Mutating a nanobody against a Corynebacterium acyl carrier protein

Target, acyl carrier protein from Corynebacterium (possibly one domain of it): MLLLMTSIDSPDSGIERRTADLKTLAGILQDTTGVDASEITPDTNLVEDLHISSLSLIETTVRAEEALGVQLEDEHVLSFNTVGDFLDYVDGLRVLSAREKTGAQ

Starting nanobody (VHH), 118 residues: QVQLQESGGGLVQPGGSLRLSCIASGRTSSIFIIGWFRQVPGKERTFVSGISWRNSITYYVNSVKGRFTISRDRAKNTVYLQMNSLKPEDTAVYYCAAFHYGEIEGYWGQGTQVTVSS

In silico complex, binder last:
């Protein structure tokens, strides 16, 4: 059913990792908000759709750090509008940390 | 194809400030993130700071939080690193790098030397 999906260079773990991260985050959000994980997409609004409190969002952050293996800053997470914003933040952390030791020299 | 040009390095006393610039040209519309990295001779290159191209989320290594600020000027396709309260351990060659979404390899500048000496 997917009509066309443009892979940039090759199937890479970044795209697969985002899909897995979404599943993980959606499960955590189901636990902290009660919304069915299957209803949660990157376009889902944290406040307007999930009605998540700041406390529940911080709880989500703590659980996501452990489940996703990243260190998240509360101040950024509290400013996000959508689930996709959260995923973009995680993707950025992974990209930047992966490049520390693979210098382009 | 993205070309990056760093500038703004130099010699400064501890506690001083420098502002690094990274000008991006070429196919900049597909950039996911731009980051600053630094390398001391004989050591591995390490992450310093980064900024998401689309939503301006910022990233910092703990040792520079509160001292360094990354920002961008969308009209000039330029990313800045304002470095305040500089310490001798900040001495390094600073590289700007741009990464496209899902790509392992990035586009790197040639580097600019920052020297903090008492």
């Amino acid at each position: 059913m997917l009509l066309l999906m443009t892979s940039i260079d090759s199937p890479d773990s970044g795209i697969e990792r985002r899909t897995a991260d979404l599943k993980t985050l959606a499960g955590i959000l189901q636990d902290t908000t009660g919304v069915d994980a299957s209803e949660i997409t990157p376009d889902t609004n944290l406040v307007e759709d999930l009605h998540i409190s700041s406390l529940s969002l911080i709880e989500t952050t703590v659980r996501a750090e452990e489940a996703l293996g990243v260190q998240l800053e509360d101040e950024h997470v509290l400013s996000f509008n959508t689930v996709g914003d959260f995923l973009d933040y995680v993707d950025g952390l992974r990209v930047l940390s992966a490049r520390e030791k693979t210098g382009a020299q | 194809q993205v070309q990056l040009q760093e500038s703004g390095g130099g010699l400064v006393q501890p506690g001083g400030s420098l502002r690094l610039s990274c000008i991006a040209s070429g196919r900049t519309s597909s950039i996911f993130i731009i980051g600053w990295f630094r390398q001391v001779p004989g050591k591995e290159r390490t992450f310093v700071s980064g900024i998401s191209w689309r939503n301006s989320i910022t990233y910092y290594v703990n040792s520079v939080k509160g001292r360094f600020t990354i920002s961008r000027d969308r009209a000039k396709n330029t990313v800045y690193l304002q470095m305040n309260s500089l310490k001798p351990e900040d001495t390094a060659v600073y590289y700007c790098a741009a990464f496209h979404y899902g790509e392992i390899e990035g586009y790197w500048g040639q580097g600019t030397q920052v020297t903090v000496s008492s």

Numbering is sequential along each chain, not by an antibody scheme. All structures and outcomes here are computed predictions, untested by experiment.

The starting site centers on a target helix bearing Tyr89, Asp91, Gly92, Leu93, Val95 and Leu96, with His76, Phe80 and Arg99 nearby. From the binder, Phe32 and Ile33 of CDR1, Ile57 and Tyr59 of CDR2, Phe99 of CDR3, and framework Phe37 and Phe47 lie against this surface. Each variant is built on the incumbent, the best design so far, and compared with it.

N55H with Y59N, both in CDR2, ranks far lower and yields no reliable pose. Binder Asn55 only grazes target Asp85 and Asp88, whereas Tyr59 covers Tyr89, Gly92, Leu93 and Leu96 and hydrogen-bonds to the Tyr89 backbone. A small polar asparagine probably suits that nonpolar patch poorly, though the histidine may share the blame.

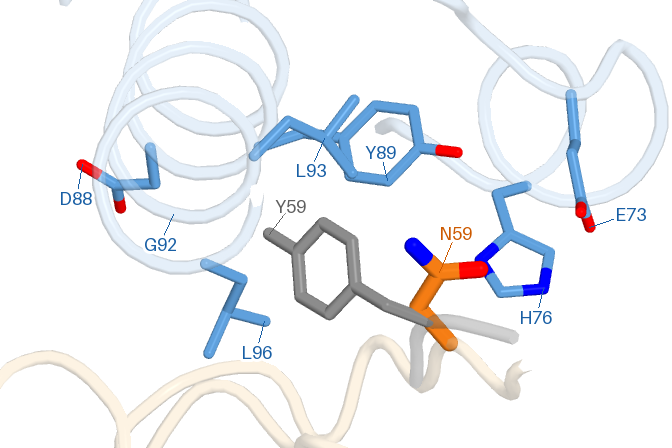
Y59N near target Tyr89, Gly92, Leu93 and Leu96, with the old side chain gray, the new one orange and target residues blue. Each close-up shows one of several predicted models, with close polar atoms joined by dashes; a bond that most other predictions lack is treated as absent in the text.

I57V with Y59F is inferior by the score, and its placement is uncertain. The mutations shorten the binder side chain touching target Phe80 and Tyr89 and remove the hydroxyl that bonds to the Tyr89 backbone. Either small loss could matter.

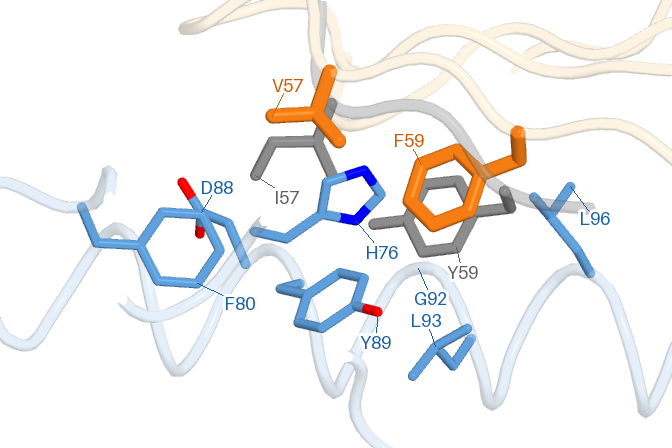
Y59F and I57V beside target Phe80, Tyr89 and Leu93.

F99Y with Y101K, in CDR3, ranks lower, also without a dependable pose. In the incumbent, Phe99 rests against target Val95 and Arg99, and Tyr101 hydrogen-bonds to Asp91. Lysine could in principle pair with that aspartate, but it gives up a rigid ring; the two effects cannot be separated here.

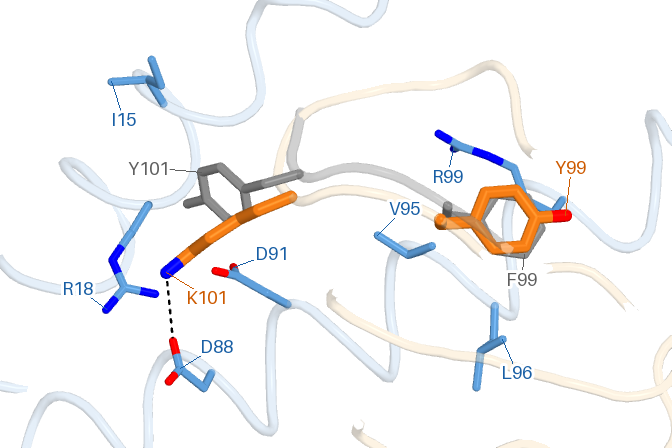
Y101K and F99Y beside target Asp91, Val95 and Arg99.

I33V, S52W and I104Y together rank higher and become the incumbent. Binder Ser52 has no stable contact, but tryptophan spreads over target Tyr89, Gly92 and Leu93 and hydrogen-bonds to the Asp88 backbone. Glycine, lacking a side chain, plausibly leaves room for the broad ring. Tyr104 keeps the backbone bond to target Arg99 and adds contact with Pro11 and Asp12, while Val33 retains Leu96 but leaves Gly92. The pose shifts, costing binder Phe47 its backbone bond to Glu100, and the credit belongs to the set.

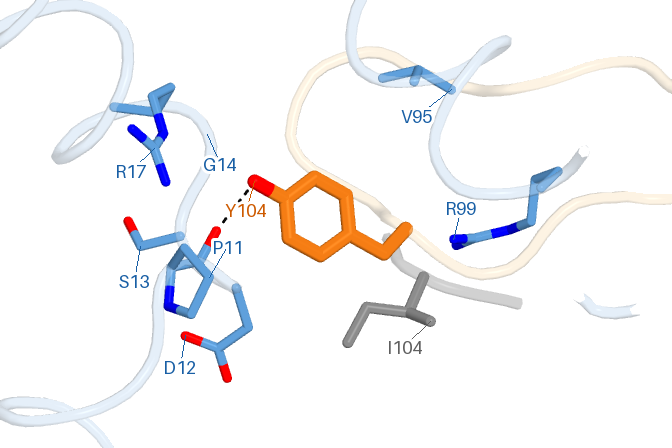
I104Y beside target Pro11, Asp12 and Arg99.

W52R with G106L is far inferior by the score, and no trustworthy pose emerges. Binder Gly106 only brushes target Arg99, so the likelier cause is replacing the well-seated Trp52 ring with a flexible, charged chain. Leucine might also strain CDR3.

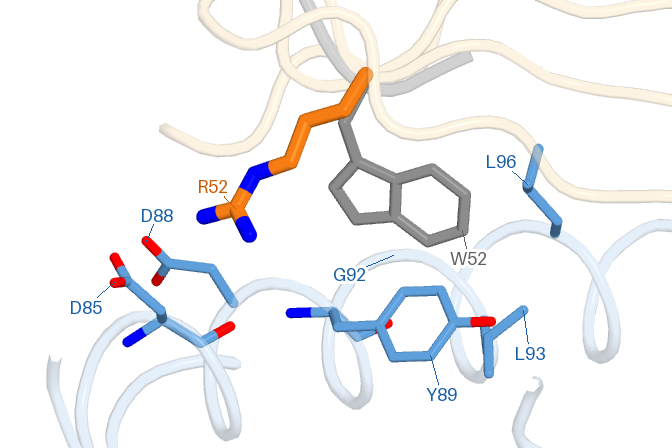
W52R, with the variant laid onto the earlier design's pose, near target Asp88, Tyr89, Gly92 and Leu93.

F32L with F99Y is superior by the score and is carried forward. Binder Leu32 keeps target Asp88 and Asp91 but releases Gly92, and Tyr99 keeps only Val95, giving up Leu96 and Arg99. Meanwhile binder Tyr101 moves its hydrogen bond from Asp91 to Asp88, and Trp52 gains side-chain contact there. The benefit may lie in this rearrangement. Tyrosine at 99 is evidently acceptable in this setting, which casts some suspicion on Y101K in the earlier pair.

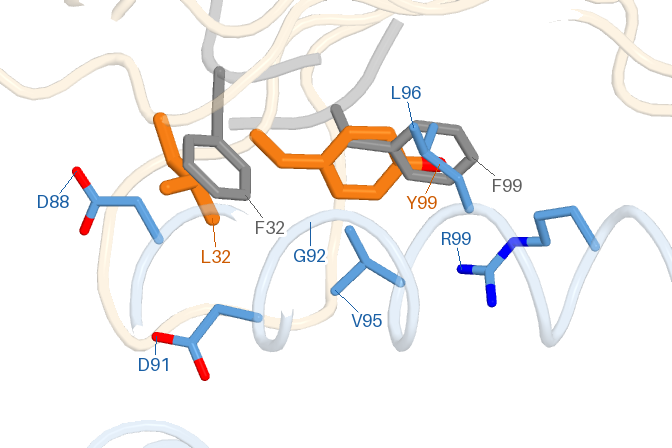
F32L and F99Y beside target Asp88, Asp91, Gly92 and Val95.

L32S alone ranks lower. Leucine lies against target Asp88 and Asp91, while serine scarcely reaches Asp91. Binder Tyr101 loses its Asp88 bond and turns toward target Arg17, Arg18 and Asp21. Leucine's bulk seems to help hold this edge of the interface in place.

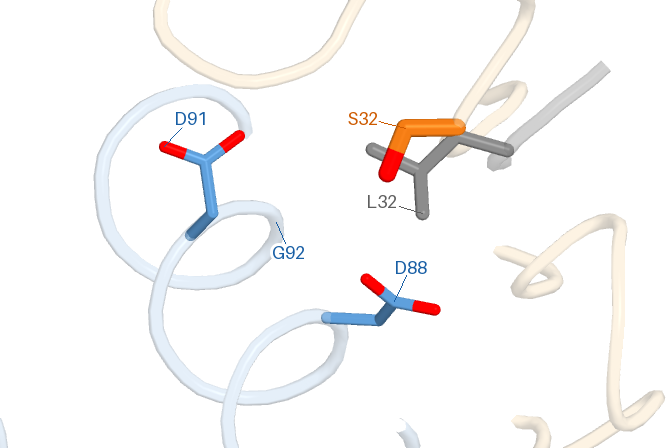
L32S beside target Asp88, Asp91 and Gly92.

N55R with Y59F is inferior by the score. Where binder Asn55 grazes target Asp85, arginine forms a salt bridge, touches Phe80 and bonds to the Ser79 backbone. However, Phe59 keeps Leu93 without tyrosine's contact to Glu73, binder Trp52 loses its side-chain contact with Asp88, and Tyr104 leaves Ser13. An attractive new salt bridge does not ensure a better design.

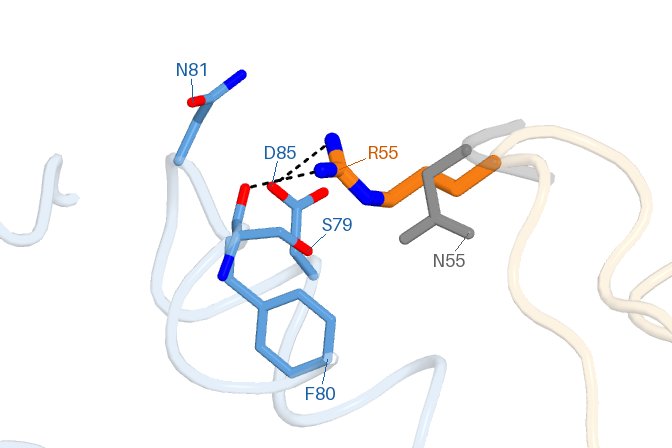
N55R beside target Ser79, Phe80 and Asp85.

S30E, in CDR1, ranks higher and joins the incumbent. Neither serine nor glutamate touches the target steadily, so the contacts do not explain the gain.

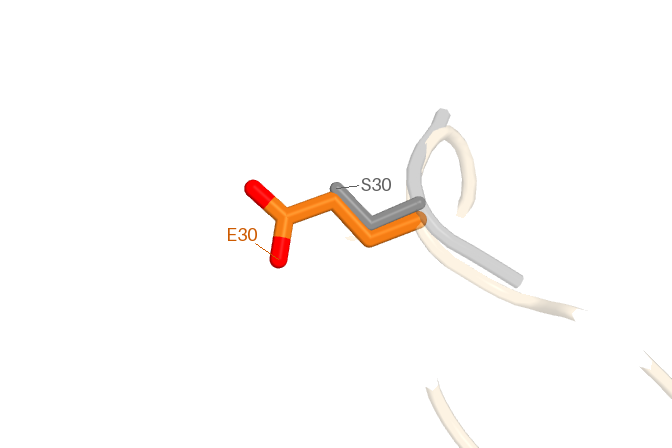
S30E, with no target residue close enough to be drawn.

T58V ranks about level, and the incumbent keeps threonine. Both residues hydrogen-bond to target His76 through the binder's backbone, which probably explains why swapping a hydroxyl for a methyl matters little.

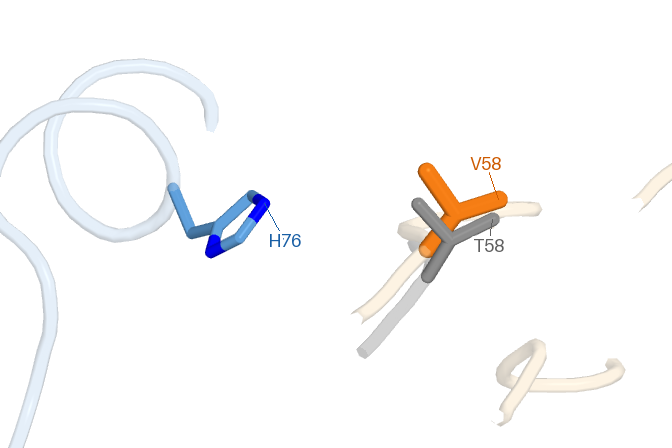
T58V beside target His76.

R54K with Y59L is superior by the score and is retained. Binder Arg54 only skims target Asp88, whereas the shorter lysine forms a salt bridge with Asp85. Tyr59, by now touching just Leu93, gives way to a leucine in faint contact with Leu93 and Leu96, and Trp52 loses side-chain contact with Asp88. The salt bridge is a plausible source of the gain, though it is not isolated. With Trp52 covering much of its original patch, position 59 apparently needs no aromatic ring.

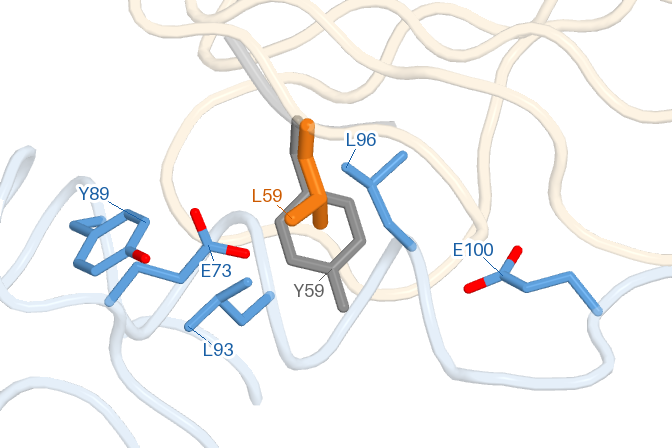
Y59L beside target Tyr89, Leu93 and Leu96.

L32F, G102D and Y104R together rank lower. In the incumbent, binder Gly102 makes a backbone-to-backbone hydrogen bond with target Gly14, and Tyr104 lies over Ser13 and Gly14, bonding to the Ser13 backbone. Asp102 and Arg104 lose both bonds and make only glancing contacts. Phe32 trades Asp88 for Gly92 and Val95. Weaker attachment of CDR3 to the target's N-terminal segment is a likely cost.

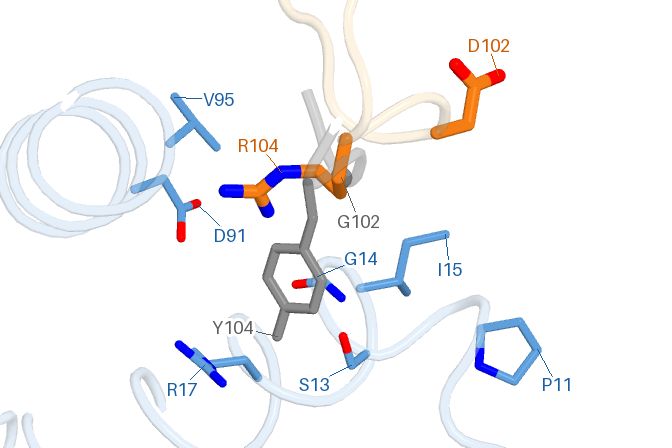
Y104R and G102D beside target Ser13, Gly14 and Ile15.

W52S, K54R and E105P rank far lower, with no credible pose. The first two remove the binder's ring from target Tyr89, Gly92, Leu93 and Leu96 and replace the lysine paired with Asp85. Glu105 has no lasting target contact, but proline could distort CDR3, so all three remain suspects.

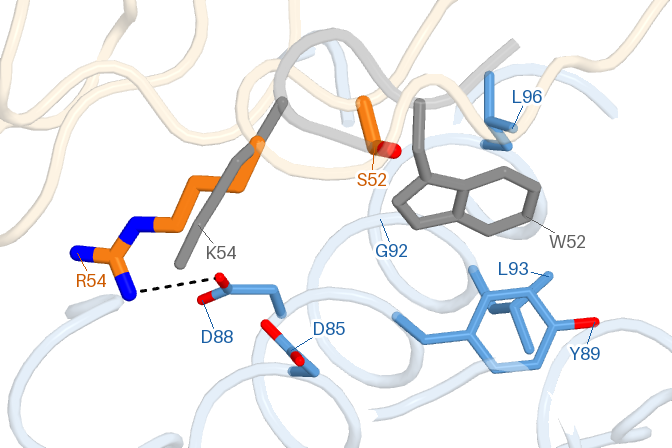
W52S and K54R near target Asp85, Tyr89, Gly92 and Leu93.

Y99R with G102T is far inferior by the score. Binder Arg99 still touches target Val95, but Thr102 loses the Gly14 bond and merely brushes Ile15. The pose shifts, and Tyr104 loses its hold on Ser13. Glycine may allow a close backbone approach that a branched residue cannot.

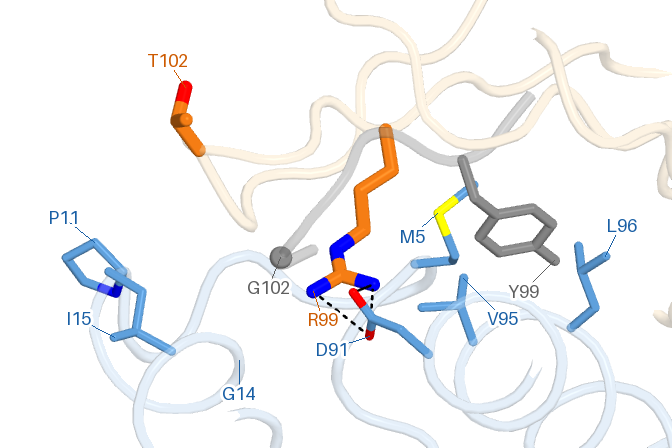
Y99R and G102T beside target Gly14, Ile15 and Val95.

G35I, Y99F and G102E together rank far lower. Binder Ile35 meets target Leu96 more fully than glycine does, Phe99 adds Arg99 to its Val95 contact, and Glu102 lies against Ile15. Yet the Gly14 bond disappears again, binder Val33 and Phe37 both lose Leu96, and Val33 also loses Gly92. The isoleucine may be crowding out its neighbors.

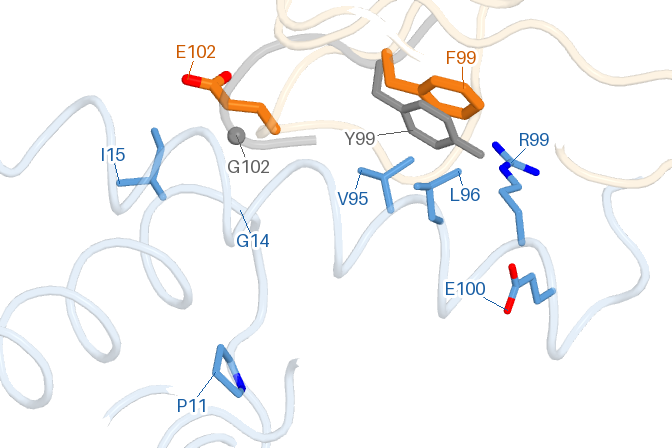
Y99F and G102E beside target Gly14, Ile15, Val95 and Arg99.

L32F with W52L is far inferior by the score. Binder Leu52 touches only target Asp88, forfeiting tryptophan's backbone bond and its whole nonpolar patch, and Phe32 exchanges Asp88 for Gly92. The pose shifts and binder Tyr101 leaves Asp88; new framework contacts with Glu100 do not compensate. Hydrophobicity alone seems insufficient at 52, although Phe32 may contribute to the drop.

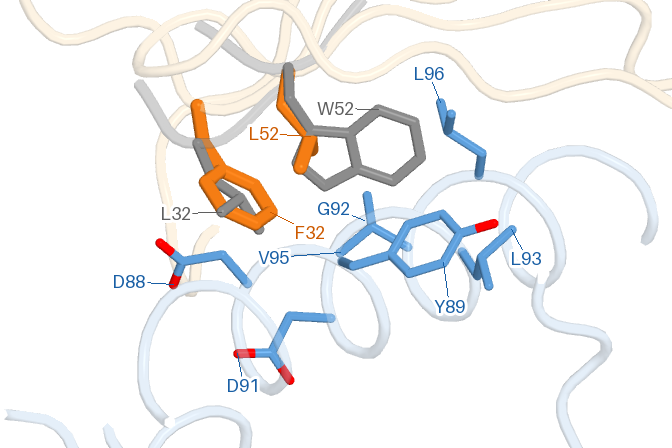
W52L and L32F beside target Asp88, Tyr89, Gly92 and Leu93.

The best design overall carries S30E, F32L, I33V, S52W, R54K, Y59L, F99Y and I104Y. It ranks far higher than the start, and its interface is predicted with confidence.

Final sequence: QVQLQESGGGLVQPGGSLRLSCIASGRTSEILVIGWFRQVPGKERTFVSGIWWKNSITLYVNSVKGRFTISRDRAKNTVYLQMNSLKPEDTAVYYCAAYHYGEYEGYWGQGTQVTVSS

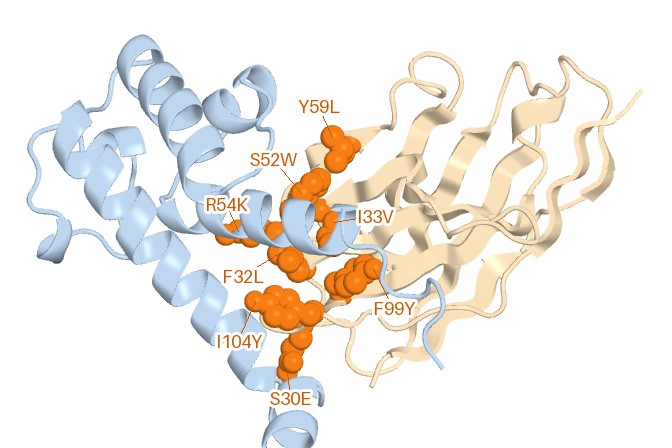
The whole final complex, with the target pale blue, the binder pale orange and side chains that differ from the start as orange spheres.

The predictions favor a binder that covers the nonpolar face of the target helix and makes polar contacts around it. At the center they favor tryptophan at binder position 52, spanning target Tyr89, Gly92, Leu93 and Leu96 and bonding to the Asp88 backbone. Binder Val33, Phe37 and Phe47 surround Leu96, Ile57 meets His76, Phe80 and Tyr89, and Tyr99 covers Val95. Along the target's acidic edge, the favored binder residues are leucine at 32 against Asp88 and Asp91, lysine at 54 for Asp85, and tyrosine at 101 for Asp88. Glycine at 102 and tyrosine at 104 secure the target backbone at Gly14 and Ser13. Position 58 accepts threonine or valine, and glutamate at 30 helps for unexplained reasons.

The predictions disfavor shrinking Leu32 to serine. They also argue against replacing Trp52 or Gly102 and, more tentatively, against adding bulk at 35, though those mutations are only seen in combinations. New contacts that displace established ones are best avoided.